# Reading a minibinder interface through its side chains

The binder covers a target surface of loops and short helical stretches, where methionines, a proline and aromatic rings lie among acidic side chains. The target is a bacterial protein, or possibly one domain of it, annotated as "Signal peptide prediction".

Target sequence: MSKLIPLSRRILAYIWASPYTLLGVTIGLLLGGQFRWFEGVIEIHSRRIANLLEGLWVPAMALTLGHVVFGHDGDALEMTRVHERVHVRQYERWGPAFVPAYLIYWWLLQRRGQDGYRENPFEIEAYEADTPQWH

Starting binder, 75 residues: DEEEEDEEEFIRYAKRRLGDEYPFSDDDFRRFFRDNPRRGRIFLRFYRRFRRRGLLESSGLYFLRPLYRYLRHLQ

A model of the two together, with the target as the first chain:
């Protein structure tokens, strides 16, 4: 699918998500990250990044910010790659509005007595891609 | 030792939590830890943090999903 997308649409996707991507690169630089370019995404890990990810309210092995994916380490990045790529596509679709939309869903779900992370449509989409149908 | 006890505790937990989706054996998990010691330590680290914060039953499946995908791929 991504190989069939015209170059102009790929450039527009990078521009559209660029505020988050720039923020992610800046954070990666500040935390002494090791950067790897892989399949159109910047993957970053370091010990400081690992500590922050473990310290989140719900600890995470990886976190996506635009076209940047932070990981606990290289293995965590590899294990979560399918899941986090869904988030990259969500950033490409929603652009600057993605994080506000995610947080609004999170907040609304919490006020209804639901888990803002587990029931979040963005996370459900990513987990469905991560769990292929088996028979 | 304490690491081995946590590993066995994690295997029981993961087998129970993933069991509704696929009946992995204890040996599937033990092989994973043997063949992937660094990745195994990541899962044990997250298991301990989720256990400490009381998140195992509410949110534990989220960190187990990559393990599920990995183990299923080997089947």
């Amino acid at each position: 699918m991504s190989k069939l997308i015209p170059l102009s649409r790929r450039i527009l996707a990078y521009i559209w998500a660029s505020p988050y991507t720039l923020l992610g690169v800046t954070i990666g630089l500040l935390l002494g990250g090791q950067f790897r370019w892989f399949e159109g995404v910047i993957e970053i890990h370091s010990r400081r990044i690992a500590n922050l990810l473990e310290g989140l309210w719900v600890p995470a092995m990886a976190l996506t910010l635009g076209h940047v994916v932070f990981g606990h380490d290289g293995d965590a990045l590899e294990m979560t790659r399918v899941h986090e790529r869904v988030h990259v596509r969500q950033y490409e679709r929603w652009g600057p509005a993605f994080v506000p939309a995610y947080l609004i869903y999170w907040w609304l779900l919490q006020r209804r007595g639901q888990d803002g992370y587990r029931e979040n449509p963005f996370e459900i989409e990513a987990y469905e891609a991560d769990t292929p149908q088996w028979h | 030792d304490e690491e081995e006890e946590d590993e066995e505790e994690f295997i029981r937990y993961a087998k129970r939590r993933l069991g509704d989706e696929y009946p992995f054996s204890d040996d599937d998990f033990r092989r994973f830890f043997r063949d992937n010691p660094r990745r195994g330590r990541i899962f044990l680290r997250f298991y301990r943090r989720f256990r400490r914060r009381g998140l195992l039953e509410s949110s534990g499946l989220y960190f187990l999903r990559p393990l599920y995908r990995y183990l299923r791929h080997l089947q």

All structures and binding outcomes here are computed estimates, and none has been measured. Each variant is compared with its parent, the best design up to that point. Replacements are always in the binder.

## 1. Tyr62Val

Honestly, Tyr62Val looks like a step backward in predicted binding. In helix 4, the tyrosine rests against target Tyr117 and Arg118 and hydrogen-bonds to the Arg118 backbone. Valine reaches only Tyr117, though this alone may not explain the decline.

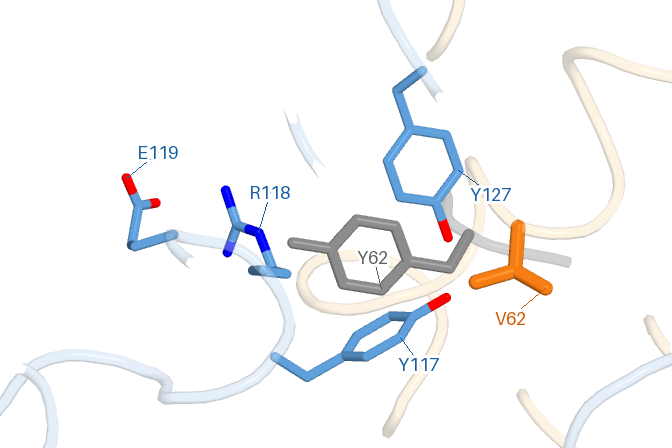
Tyr62Val near target Tyr117, Arg118 and Tyr127, with the old side chain gray, the new one orange and target residues blue. These views use one predicted model apiece and draw its polar contacts as dashes; the text goes by what most predictions agree on, which may be fewer bonds.

## 2. Ile42Thr + Phe50Tyr + Pro66Gln

Flagging Ile42Thr + Phe50Tyr + Pro66Gln: predicted to bind more loosely than the parent. In helix 3, the smaller, polar Thr42 nearly loses target Met61, while Tyr50 adds a hydrogen bond to the target's Pro59 backbone. Position 66 switches from target Met79 to Met61. Poorer packing at 42 is a plausible cause, but it is not isolated.

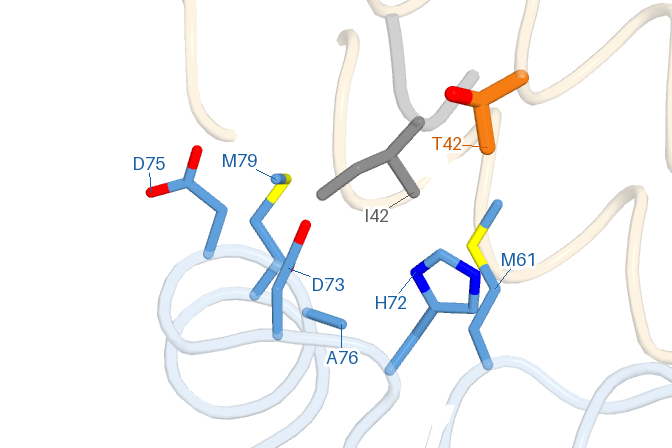
Ile42Thr near target Met61, His72 and Met79.

## 3. Arg39Tyr

In terms of predicted binding, Arg39Tyr is neither a gain nor a loss. Salt bridges to target Asp75 and Glu78 disappear, and the binder shifts, with Tyr39 against target Met79 and Trp134. Binder Phe32 and Asn36 also reach Trp134, perhaps compensating. The parent stays.

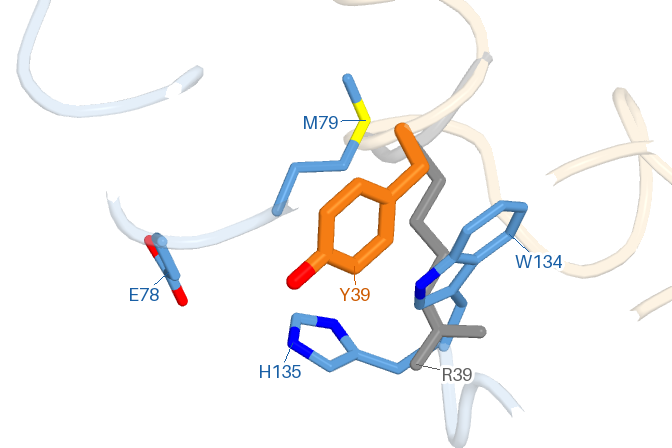
Arg39Tyr near target Glu78, Met79 and Trp134, with the old binder laid onto the new pose.

## 4. Ile42Asp

Ile42Asp honestly looks like a setback in the model. Isoleucine's nonpolar contact with target Met61 gives way to a carboxylate beside target Met79 and the like-charged Asp75. The binder shifts, possibly in response to that repulsion.

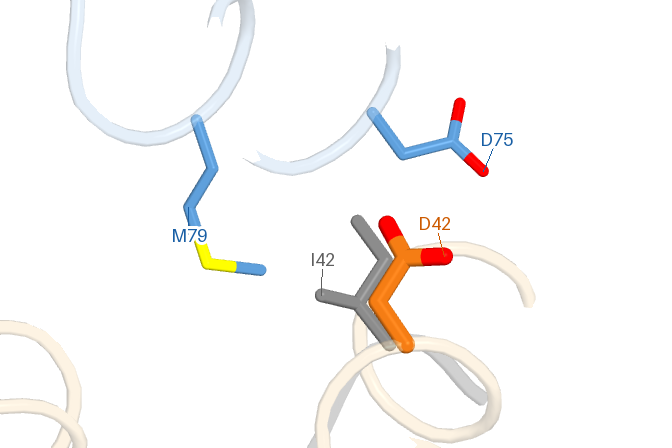
Ile42Asp near target Asp75 and Met79, with the old binder laid onto the new pose.

## 5. Arg38Leu + Phe43Lys + Arg69Asn

Flagging Arg38Leu + Phe43Lys + Arg69Asn: expected to be far looser than the parent. The original arginines pair with target Asp75 and Asp130, and Phe43 lies against target Met61 and Met79. The variant has no reliable modelled placement, and the blame cannot be divided among its replacements.

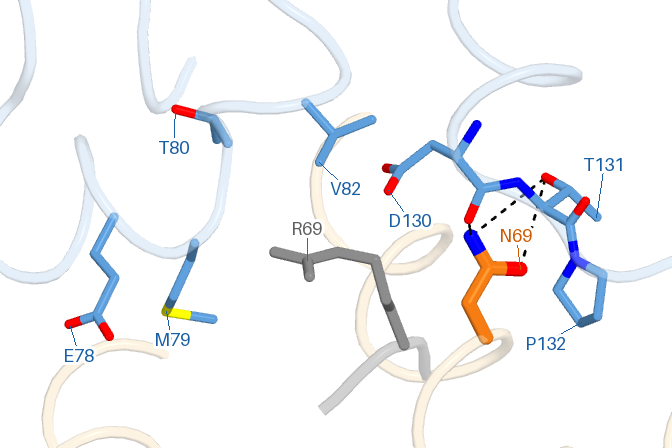
Arg69Asn near target Met79 and Asp130.

## 6. Phe46Leu + Pro66Ala + Tyr68Phe

For predicted binding, Phe46Leu + Pro66Ala + Tyr68Phe is a large step backward. In the parent, Phe46 nestles among target Glu54, Pro59, Ala60, Met61 and His72, while Pro66 meets Met79 and Tyr68 meets Trp134. How the variant docks is uncertain. Losing the well-surrounded ring at 46 is one suspect.

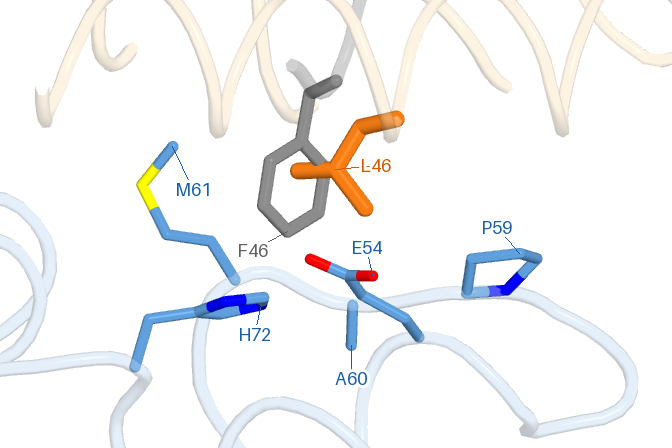
Phe46Leu near target Glu54, Pro59, Met61 and His72.

## 7. Ile42Leu

Honestly, Ile42Leu looks like a large improvement in predicted binding. Leucine keeps target Met61 and also reaches His72, Asp75 and Ala76. It is the same size as isoleucine but branches farther from the backbone, which apparently suits this hollow and generally suits a helix. This variant becomes the parent.

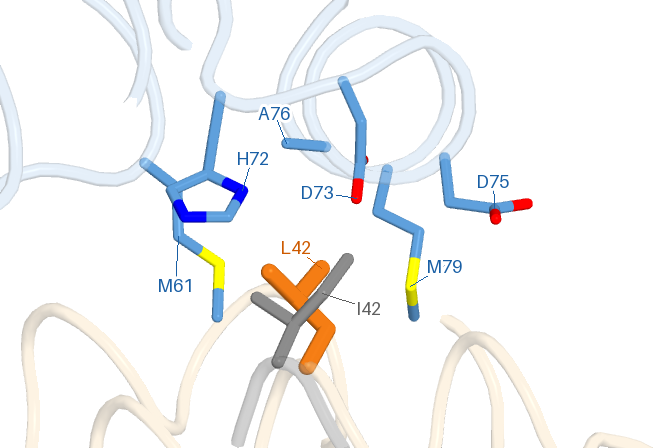
Ile42Leu near target Met61, His72, Asp75 and Ala76.

## 8. Tyr62Phe

Flagging Tyr62Phe: probably indistinguishable from the parent in computed binding. The ring still lies against target Tyr117 and Tyr127 but leaves Arg118, so the hydroxyl seems dispensable. The replacement is not carried forward.

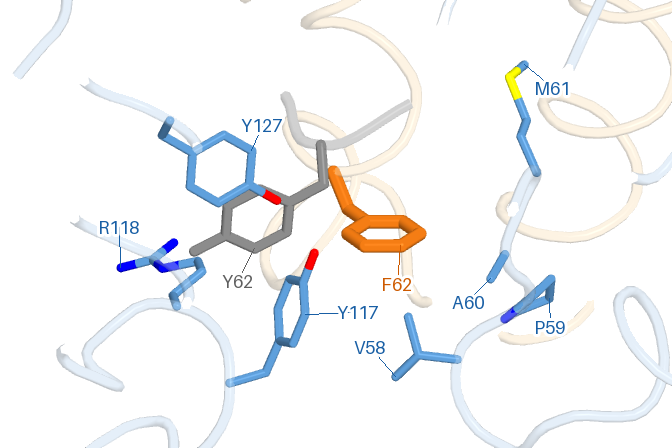
Tyr62Phe near target Tyr117, Arg118 and Tyr127.

## 9. Tyr68Leu

In terms of predicted binding, Tyr68Leu falls far behind the parent. Tyrosine in helix 4 lies against target Trp134, whereas leucine meets Pro132 instead. Binder Glu21 and Arg65 also lose Trp134, and Pro23 and Phe24 pick it up. The ring at 68 may help hold the tryptophan in place.

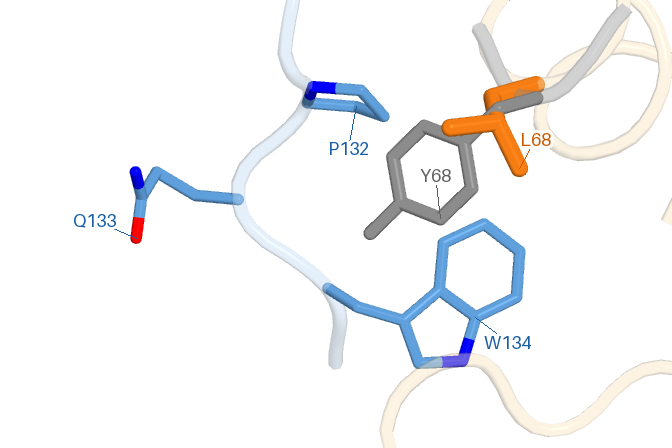
Tyr68Leu near target Pro132, Gln133 and Trp134.

## 10. Glu21Arg + Tyr62Ile + Tyr70Glu

Glu21Arg + Tyr62Ile + Tyr70Glu honestly looks like a gain in the model. Position 21, in helix 1, stays on target Trp134, and position 70 stays on Met79. Ile62 keeps only target Tyr117, as valine did. Binder Arg65 and Arg69 gain hydrogen bonds to target Thr131 and the Met79 backbone.

Arginine can sit favorably against an aromatic ring, but no single replacement can claim the credit. All three pass into the new parent.

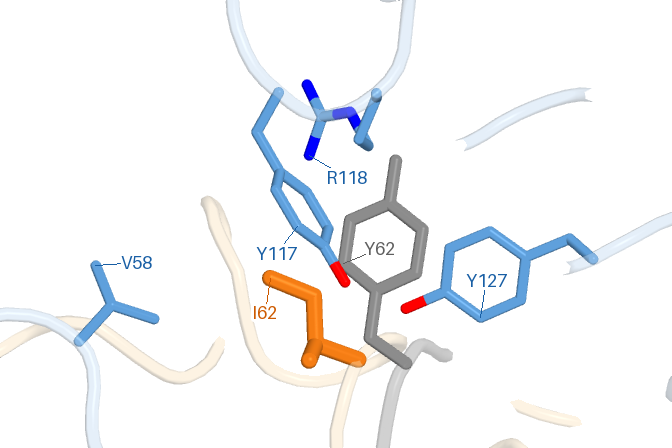
Tyr62Ile near target Tyr117, Arg118 and Tyr127.

## 11. Asp27Glu + Ser59Pro + Leu61Phe

Flagging Asp27Glu + Ser59Pro + Leu61Phe: predicted to be much looser than the parent. Position 27, in helix 2, has no lasting target contact either way, and binder Pro59 only grazes the surface. Phe61 loses leucine's hold on target Trp134, as does binder Arg21. That loss or the proline's rigidity could be responsible.

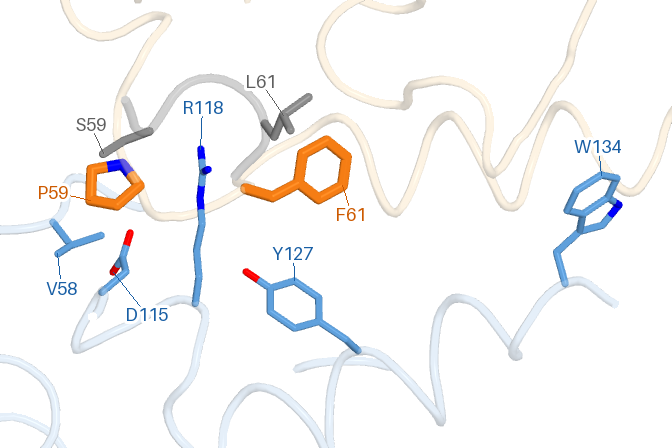
Ser59Pro + Leu61Phe near target Val58, Arg118 and Trp134.

## 12. Arg45Glu

For predicted binding, Arg45Glu is a major step backward. Arginine in helix 3 lies along target Glu54 and forms a salt bridge with it. Glutamate puts two negative charges together, likely turning attraction into repulsion.

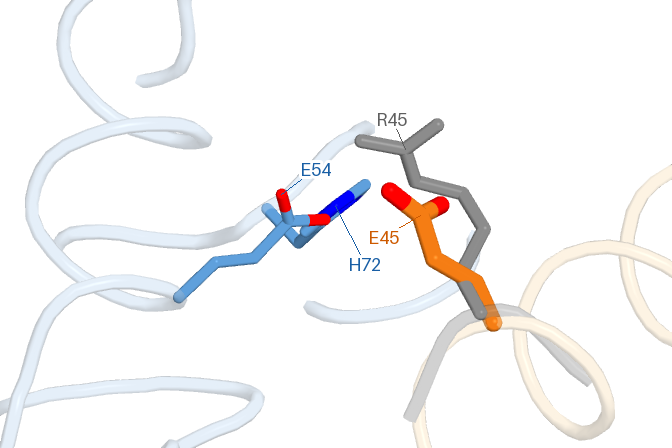
Arg45Glu near target Glu54 and His72.

## 13. Arg72Glu

Honestly, Arg72Glu looks like a loss in predicted binding. Both side chains hydrogen-bond to target Gln133 from helix 4, so the contacts leave the result unexplained.

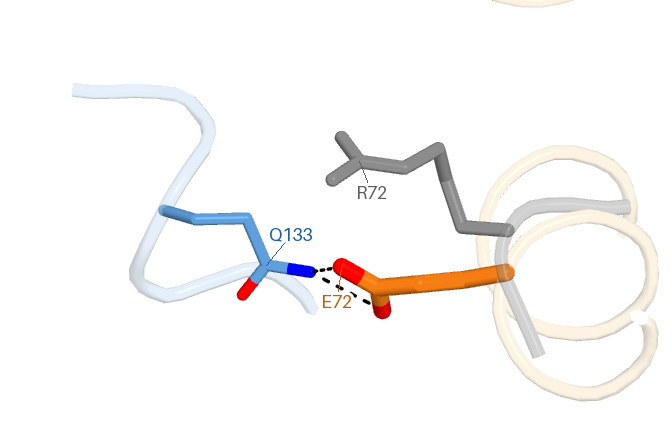
Arg72Glu beside target Gln133.

## 14. Leu61Pro + Ile62Tyr + Tyr68Ala

Flagging Leu61Pro + Ile62Tyr + Tyr68Ala: expected to bind far more weakly than the parent. Tyr62 adds contact with target Tyr127 and a hydrogen bond to the target's Pro59 backbone. However, positions 61 and 68 both release target Trp134, as do the side chains of binder Leu18, Arg21 and Arg65. Dismantling this cluster probably outweighs the additions.

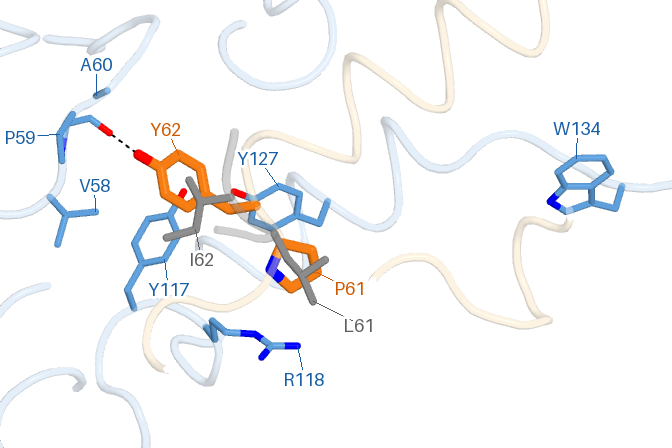
Leu61Pro + Ile62Tyr near target Pro59, Tyr117, Tyr127 and Trp134.

## 15. Arg38Glu

In terms of predicted binding, Arg38Glu is well behind the parent. Arginine in helix 3 forms a salt bridge with target Asp75, which glutamate hardly reaches. This acidic patch appears to favor a positive partner.

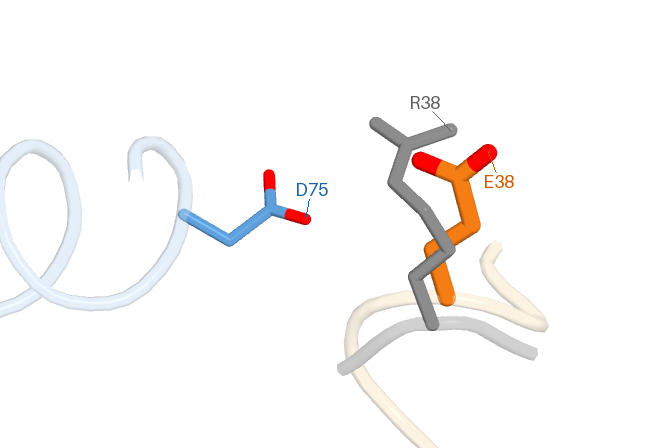
Arg38Glu beside target Asp75.

## 16. Ser59Pro + Leu61Phe + Phe63Leu

Ser59Pro + Leu61Phe + Phe63Leu honestly looks like a severe setback in the model. In the parent, Ser59 and Phe63 only brush target Val58 and Met61, while Leu61 leans on Trp134. The variant has no trustworthy docked structure, so its contacts cannot be interpreted.

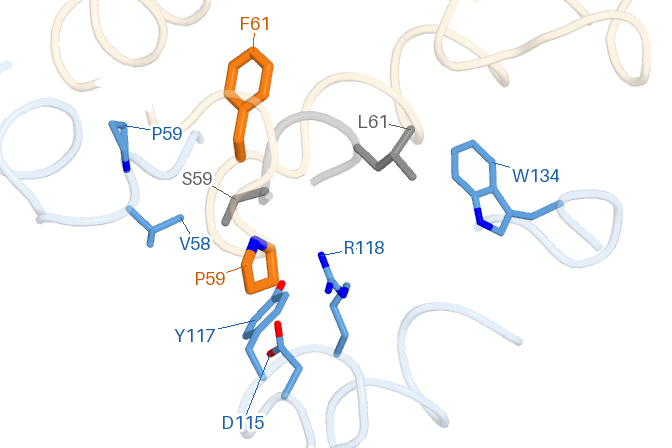
Ser59Pro + Leu61Phe near target Val58, Arg118 and Trp134, with the variant laid onto the earlier design's pose.

## 17. Arg21Trp + Phe43Leu + Arg45His

Flagging Arg21Trp + Phe43Leu + Arg45His: predicted to be looser than the parent. Trp21 loses target Trp134, while Leu43 keeps both Met61 and Met79. His45 hydrogen-bonds to target Glu54 but, being mostly neutral, forms no salt bridge. The losses at 21 and 45 could each contribute.

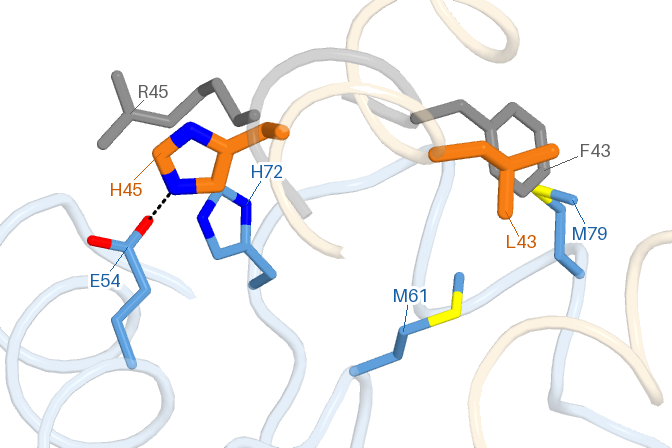
Phe43Leu + Arg45His near target Glu54, Met61 and Met79.

## 18. Ser59Pro

For predicted binding, Ser59Pro is a large step backward, and the binder's placement becomes uncertain. Serine only skims target Val58, which suggests a backbone effect: proline lacks an amide hydrogen and may distort helix 4. This replacement could be enough to explain the declines in variants 11 and 16, leaving the effect of Leu61Phe unresolved.

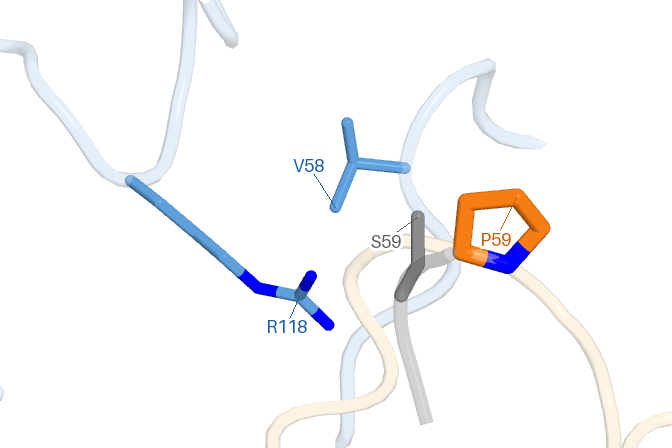
Ser59Pro near target Val58 and Arg118.

## What this target wants from a binder

The best design overall is variant 10, carrying Glu21Arg + Ile42Leu + Tyr62Ile + Tyr70Glu. Its interface is confidently modelled, and its predicted binding is far better than that of the starting design.

Final binder: DEEEEDEEEFIRYAKRRLGDRYPFSDDDFRRFFRDNPRRGRLFLRFYRRFRRRGLLESSGLIFLRPLYRELRHLQ

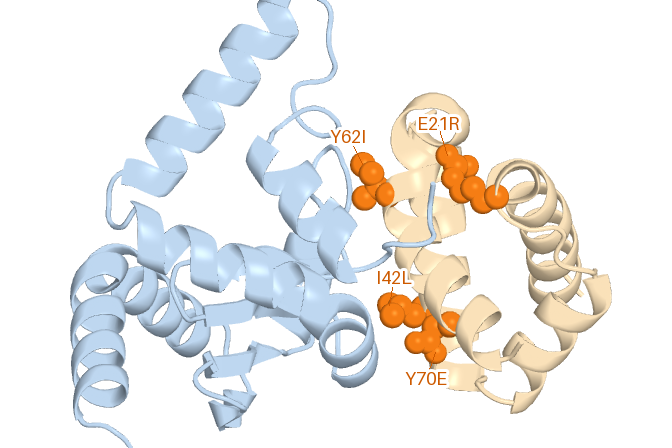
The final complex, with the target pale blue, the binder pale orange and side chains that differ from the start as orange spheres.

Along helix 3, the predictions favor a nonpolar center flanked by positive charge. Leucine at 42 fits against target Met61, His72 and Ala76. Binder Phe43, Phe46 and Phe50 cover the neighboring surface, although none is tested alone. Arginines at 38 and 45 pair with target Asp75 and Glu54, while Arg39 can give way to tyrosine with a shift in pose.

Along helix 4, they favor tyrosine at 68 against target Trp134, which binder Leu18, Arg21, Leu61 and Arg65 also surround. Binder Arg69 pairs with target Asp130. Position 62 does not need its hydroxyl, and in the final combination needs no ring.

The predictions disfavor acidic side chains at binder positions 38, 42, 45 and 72, proline at 59, and replacements that break up the cluster around target Trp134.